User: The target is Mobilization protein, from Bacteroidota.

Target sequence: MKKSATKVNLTRRVTVRFKPEEYHKIERLFKTTTKRKISEYIRSVLLEKPVTVYTRDQSMDEGMMVLRQLKKELSAIGNNYNQAVKKLHILDQFPELKWWVQHTENQRQLVLQKTEEINRSIHQLFDQWLRE

Starting minibinder: DMKEILKELIEDAEKNIEITEKGIEKLSKINDEEAAKAVARLKETLTVYKTAKEAYEKYLEELE

Folding the sequences together gives this model.
């Protein structure tokens, strides 16, 4: 038995010259990827191998972080609003109902706004995932 | 994890729906103009919670 795999060395060298604007474009594209060397990037592209890009992965991580923060904010606002609604459950009288309506409207609007923000954020992240 | 966030949002929405429905039920028994205003506002909020929950459930189903 044995170890079957040996690393195949790269034994052929090719020298290619680019116009300055061509090289600038290649360098920009290379820097969006996880490749450590431009030669590895170039070889992967020429061999039609998958190349992982930072900006896509980083955007998804940032989107999830934003979504987590929005959920946390909605939970805090919702708890305050829910306490006001629960107060209605225990009222025997409602002489202060007009005050309740006025006092809770801002909190209600915040709940509606944050729910909309979360819906938009999820929609955007899901569209990114489905596009591959 | 998106599945985890969606499950948490669904659970929160279900809790909020229940609280809002109970508030509407109590206020609907009150014959008063301000109670009617409160019911209308709670019904609008309830619709938002239900619509959001349905959206979260659809996204979760597509991930499973």
């Amino acid at each position: 038995m044995k170890k079957s795999a040996t690393k195949v060395n790269l034994t052929r060298r090719v020298t290619v010259r680019f116009k300055p604007e061509e090289y600038h474009k290649i360098e920009r594209l290379f820097k969006t990827t996880t490749k450590r060397k431009i030669s590895e990037y170039i070889r992967s592209v020429l061999l039609e191998k998958p190349v992982t890009v930072y900006t896509r992965d980083q955007s998804m991580d940032e989107g999830m972080m934003v979504l987590r923060q929005l959920k946390k904010e909605l939970s805090a606002i919702g708890n305050n609003y829910n306490q006001a609604v629960k107060k209605l459950h225990i009222l025997d009288q409602f002489p202060e109902l007009k005050w309740w309506v006025q006092h809770t409207e801002n909190q209600r609007q915040l709940v509606l706004q944050k729910t909309e923000e979360i819906n938009r954020s999820i929609h955007q992240l899901f569209d990114q995932w489905l596009r591959e | 994890d998106m599945k985890e966030i969606l499950k948490e949002l669904i659970e929160d929405a279900e809790k909020n729906i229940e609280i809002t429905e109970k508030g509407i039920e109590k206020l609907s028994k009150i014959n008063d103009e301000e109670a009617a205003k409160a019911v209308a506002r709670l019904k609008e909020t309830l619709t938002v919670y239900k619509t959001a929950k349905e959206a979260y459930e659809k996204y979760l189903e597509e991930l499973e």

Expert: All structures and binding effects discussed here are computed, not measured.

User: What does Arg41Tyr do to the binder?

Expert: Predicted affinity falls sharply. Arg41, on the binder's second helix, forms a salt bridge with target Glu105 and hydrogen-bonds to the backbone of Val101. The mutant has no reliable modelled placement, but losing a flexible, positive side chain is a plausible cause.

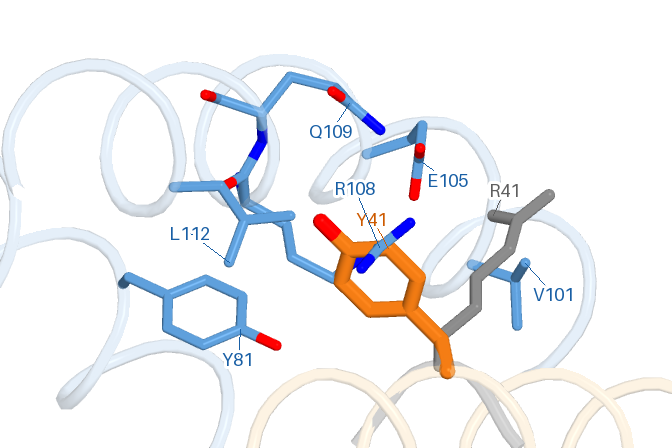
Arg41Tyr overlaid on the starting pose near target Val101, Glu105 and Arg108, with the old side chain gray, the new one orange and target residues blue. In every panel, a dashed line is a polar contact in that particular model; only those that persist from model to model count as bonds in the text.

User: And Val48Phe?

Expert: This swap is predicted to be very harmful. Val48, also on the second helix, rests against target Leu112 and Thr115. The mutant cannot be positioned with confidence, perhaps because a ring is too large for that space.

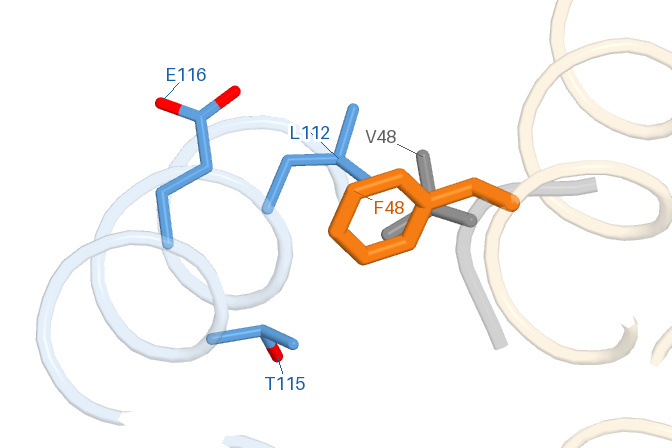
Val48Phe beside target Leu112, Thr115 and Glu116.

User: What about Thr45Val?

Expert: Predicted affinity rises, making this the running best. Thr45 only grazes target Tyr81, Arg108 and Leu112, whereas valine nestles against the first two. Replacing a hydroxyl with a methyl probably suits this largely nonpolar patch, even though binder Arg41 loses some contact.

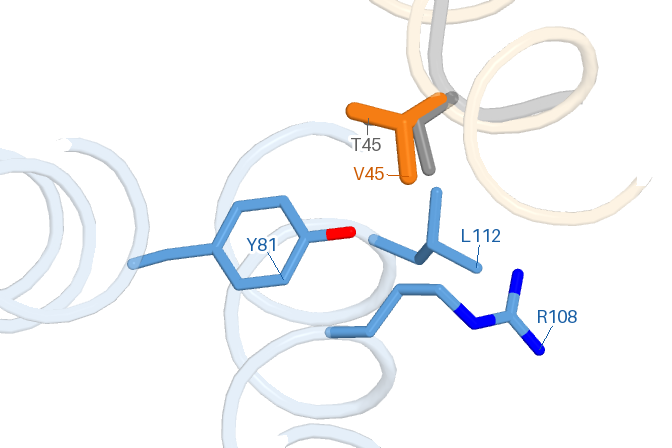
Thr45Val among target Tyr81, Arg108 and Leu112.

User: How does Ala52Ser fare on top of that?

Expert: It is predicted to be helpful and joins the running best. Further along the second helix, alanine just brushes target Thr115. Serine adds little bulk and hydrogen-bonds to target Asn119, which may explain the gain.

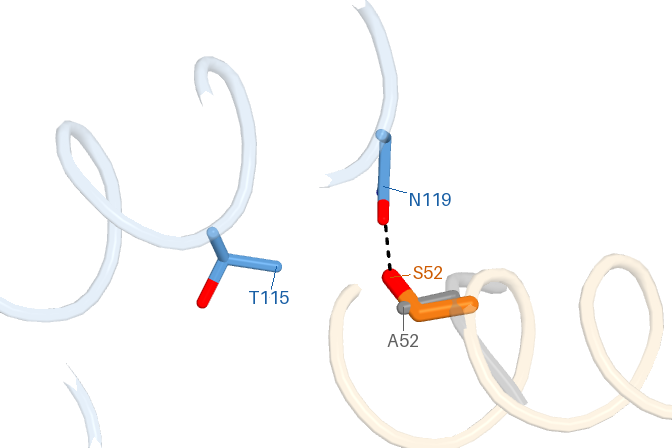
Ala52Ser near target Thr115 and Asn119.

User: What happens with Glu4Gln + Leu9Ile + Thr20Leu + Glu34Asp?

Expert: Predicted affinity falls, so none is kept. On the first helix, Gln4 loses a faint contact with target Arg68, Ile9 keeps target Lys71 but loses Ile118, and Leu20 settles against target Val85. Asp34 retains glutamate's partners. Poorer packing at position 9 could matter, but no swap is isolated.

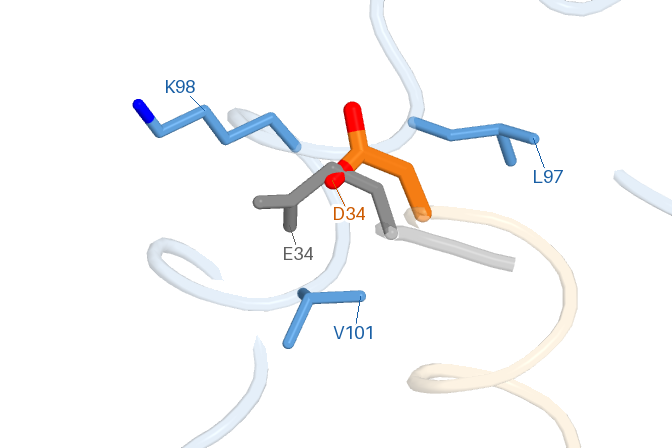
Glu34Asp beside target Leu97, Lys98 and Val101.

User: And Lys26Glu?

Expert: The charge reversal is predicted to be harmful and is dropped. Either side chain, late in the first helix, lies against target His89. Binder Ile19 and Lys22 lose contacts with that histidine, and Ala38 with target Trp100, but the contacts give no clear cause.

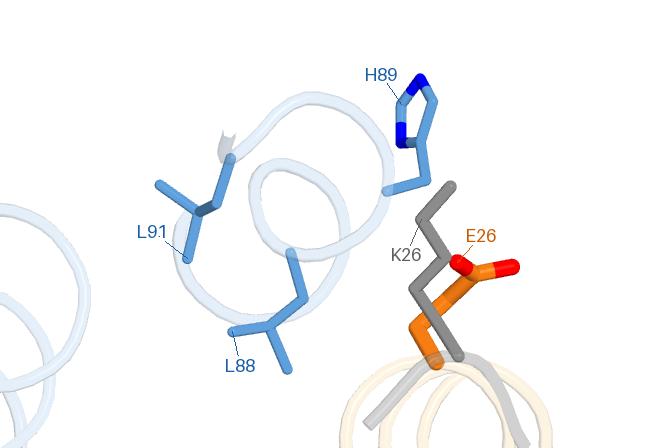
Lys26Glu near target Leu88, His89 and Leu91.

User: What does Arg41Lys do?

Expert: Predicted affinity holds steady, and the running best stands. Lysine gives up the hydrogen bond to the backbone of target Val101 but preserves the salt bridge with Glu105, suggesting that the charge matters more.

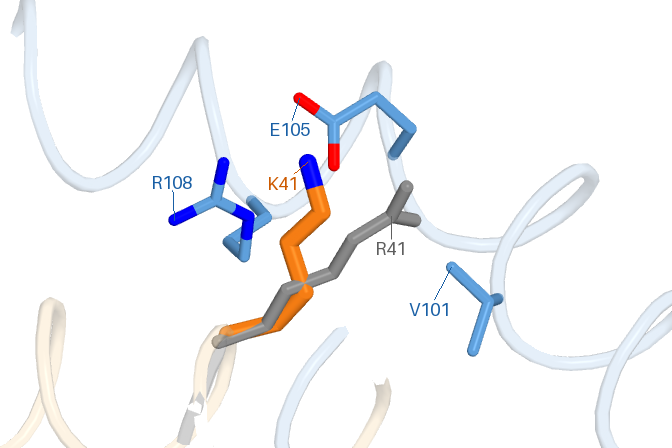
Arg41Lys among target Val101, Glu105 and Arg108.

User: How about Glu4Asp + Tyr49Phe + Tyr56Val + Glu62Tyr?

Expert: Predicted affinity falls steeply, and the set is discarded. In the running best, Tyr49 touches target Val111, Tyr56 hydrogen-bonds to target Asn119 and leans on Ile122, and both glutamates are peripheral. With no trustworthy model of the mutant complex, the loss cannot be traced to one swap.

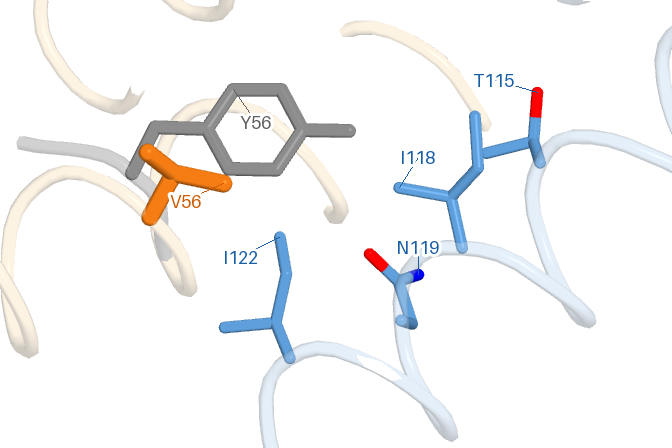
Tyr56Val near target Thr115, Ile118, Asn119 and Ile122.

User: And Asp1Ser + Asn16Ser + Glu34Tyr + Ala38Gly?

Expert: Together they are predicted to be helpful, and all enter the running best. Ser1 remains peripheral, and Ser16 preserves the hydrogen bond to target Asn82. Tyr34 lies against target Leu97 and Lys98, as glutamate did, while Gly38 gives up alanine's contact with target Trp100. Binder Ile30 now reaches Leu97 too. A ring may cover that leucine better, but the credit belongs to the group.

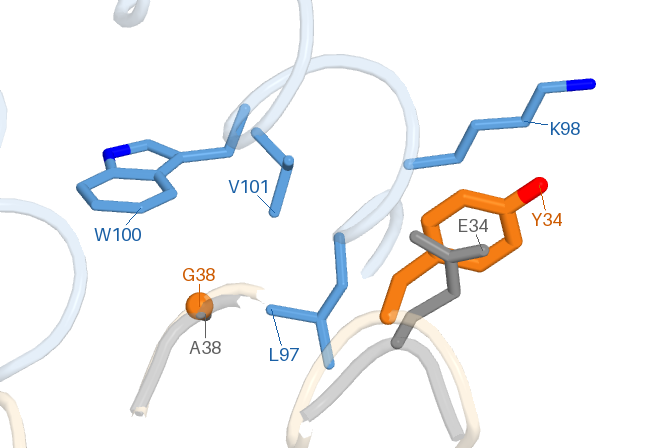
Glu34Tyr and Ala38Gly near target Leu97, Lys98, Trp100 and Val101.

User: What of Glu44Ile + Val45Ile + Tyr56Asp + Glu62Tyr?

Expert: The set is predicted to be harmless but brings no gain, so it is left out. Ile44 loses the salt bridge with target Arg108, Asp56 loses the hydrogen bond to target Asn119, and Tyr62 finds no lasting partner. Ile45 additionally reaches target Val111, which might offset those losses.

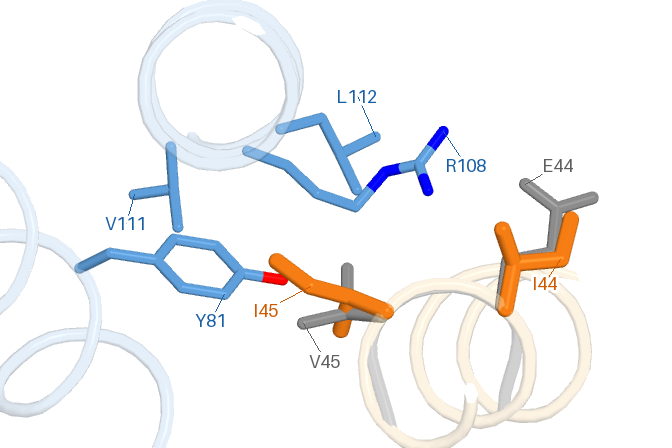
Val45Ile and Glu44Ile near target Tyr81, Arg108, Val111 and Leu112.

User: And Tyr56Gln alone?

Expert: Predicted affinity barely moves, and tyrosine stays. Glutamine still hydrogen-bonds to target Asn119 but no longer covers Ile122, so the ring appears dispensable.

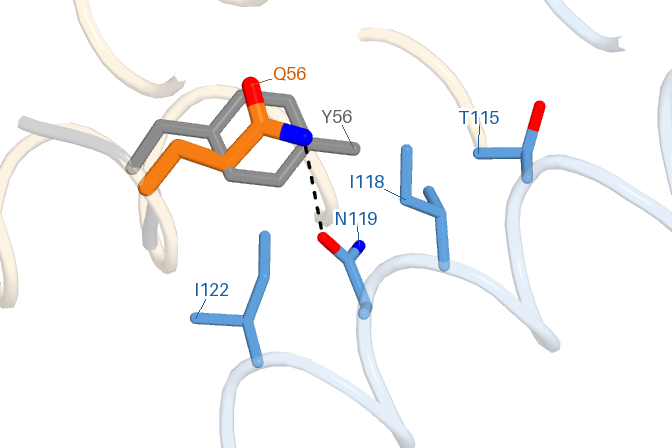
Tyr56Gln near target Thr115, Ile118, Asn119 and Ile122.

User: What about Asp12Met + Thr20Val + Ser52Ala + Glu62Asn?

Expert: Predicted affinity stays level, leaving the running best unchanged. Met12 trades a salt bridge with target Lys71 and a hydrogen bond to Ser75 for packing against Leu74 and Ser75. Val20 and Asn62 make little or no contact. Ala52 loses the bond to target Asn119, so serine's earlier benefit may depend on context or be offset here.

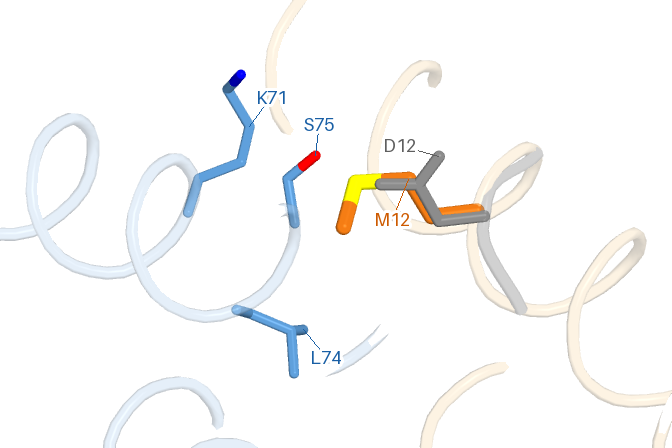
Asp12Met beside target Lys71, Leu74 and Ser75.

User: How does Arg41Leu + Val45Ile + Tyr49Phe + Glu62Lys fare?

Expert: This mutant is predicted to be harmful and is set aside. Leu41 touches target Glu105 but cannot form the salt bridge. Ile45 loses target Leu112, while Phe49 gains target Tyr81 and Lys62 rests on target Phe126. The missing charge at position 41 would fit the tyrosine and lysine results, though the other swaps may contribute.

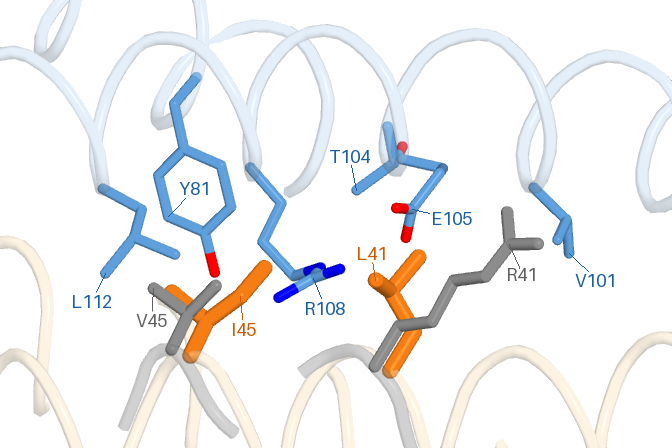
Arg41Leu and Val45Ile near target Tyr81, Glu105, Arg108 and Leu112.

User: And Lys37Ile?

Expert: It is predicted to be neutral and is not adopted. Early in the second helix, lysine lies against target Val101, which isoleucine scarcely reaches. That contact seems to contribute little.

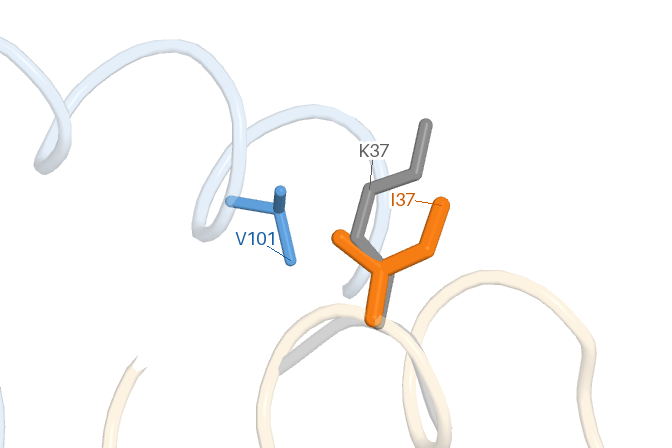
Lys37Ile beside target Val101.

User: What does Glu62Met do?

Expert: Predicted affinity is essentially unchanged, so glutamate remains. Near the binder's C-terminus, glutamate only skims target Phe126, whereas methionine sits against both Phe126 and Leu130. This edge may be too exposed for extra packing to help.

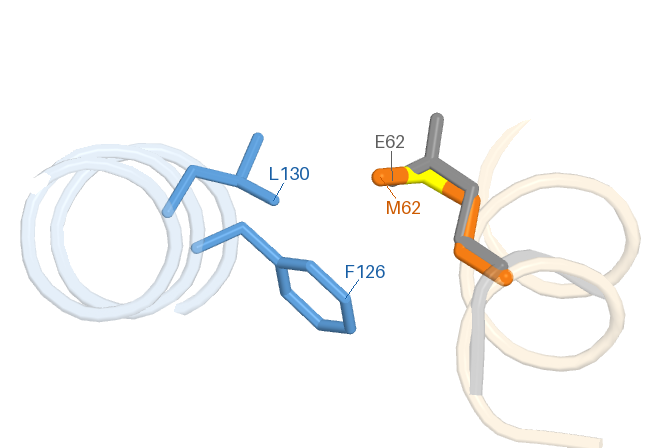
Glu62Met near target Phe126 and Leu130.

User: And Ile19Val?

Expert: The swap is predicted to be harmless, with no gain to carry forward. Midway along the first helix, valine keeps target Asn82, Val85 and Lys86 but loses His89, as does binder Lys22. Those histidine contacts look optional.

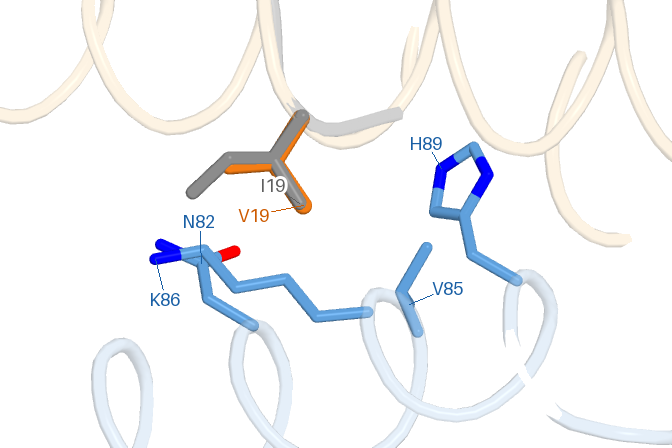
Ile19Val among target Asn82, Val85, Lys86 and His89.

User: What about Arg41Lys in the current running best?

Expert: Again predicted affinity hardly shifts, and arginine stays. Lysine loses the bond to the backbone of target Val101, makes a backbone hydrogen bond with target Arg108, and keeps the salt bridge with Glu105.

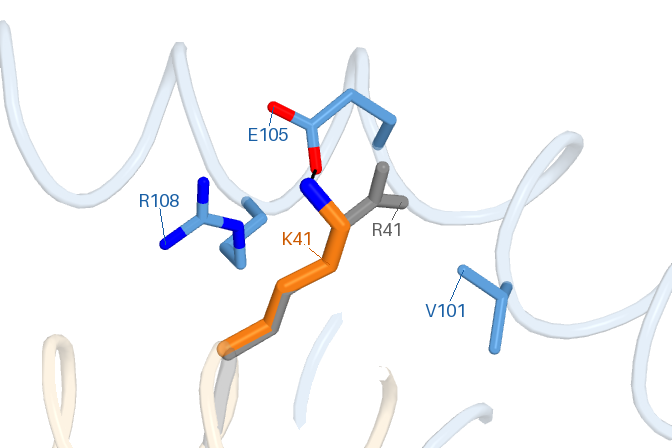
Arg41Lys beside target Val101, Glu105 and Arg108.

User: Which design is best overall?

Expert: The one carrying Asp1Ser + Asn16Ser + Glu34Tyr + Ala38Gly + Thr45Val + Ala52Ser. Its predicted affinity is far above that of the start, and its interface is modelled with confidence.

Final sequence: SMKEILKELIEDAEKSIEITEKGIEKLSKINDEYAAKGVARLKEVLTVYKTSKEAYEKYLEELE

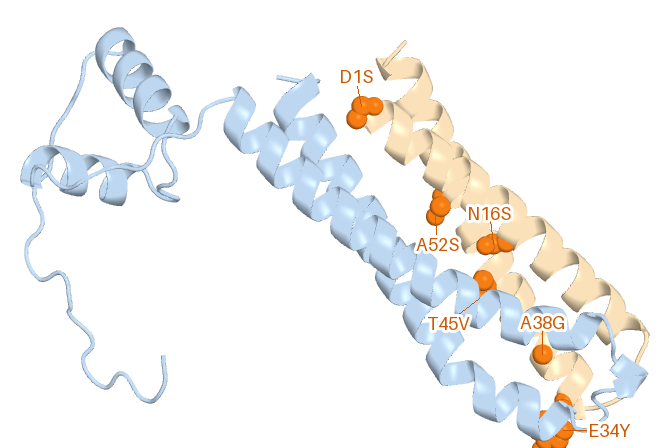
The whole final complex, with the target pale blue, the binder pale orange and side chains that differ from the start as orange spheres.

User: What does this target want from a binder?

Expert: The predictions favor a close fit along the binder's second helix. That means arginine or lysine at 41 facing target Glu105, valine at 45 against target Tyr81 and Arg108, and a compact residue like valine at 48 against target Leu112 and Thr115. Serine at 52, bonding to target Asn119, helps as a single swap. Tyr34 by target Leu97 is favored only as part of its group.

In the model, binder Met2, Ile5, Leu9 and Ile19 provide the first helix's nonpolar contacts, Glu8 and Asp12 pair with target Lys71, and Tyr59 and Leu63 cover target Phe126, though most of these were never changed alone. Positions 19, 37, 56 and 62 tolerate the single swaps tried. The predictions argue against aromatic rings at 41 or 48, glutamate at 26 and, less certainly, leucine at 41.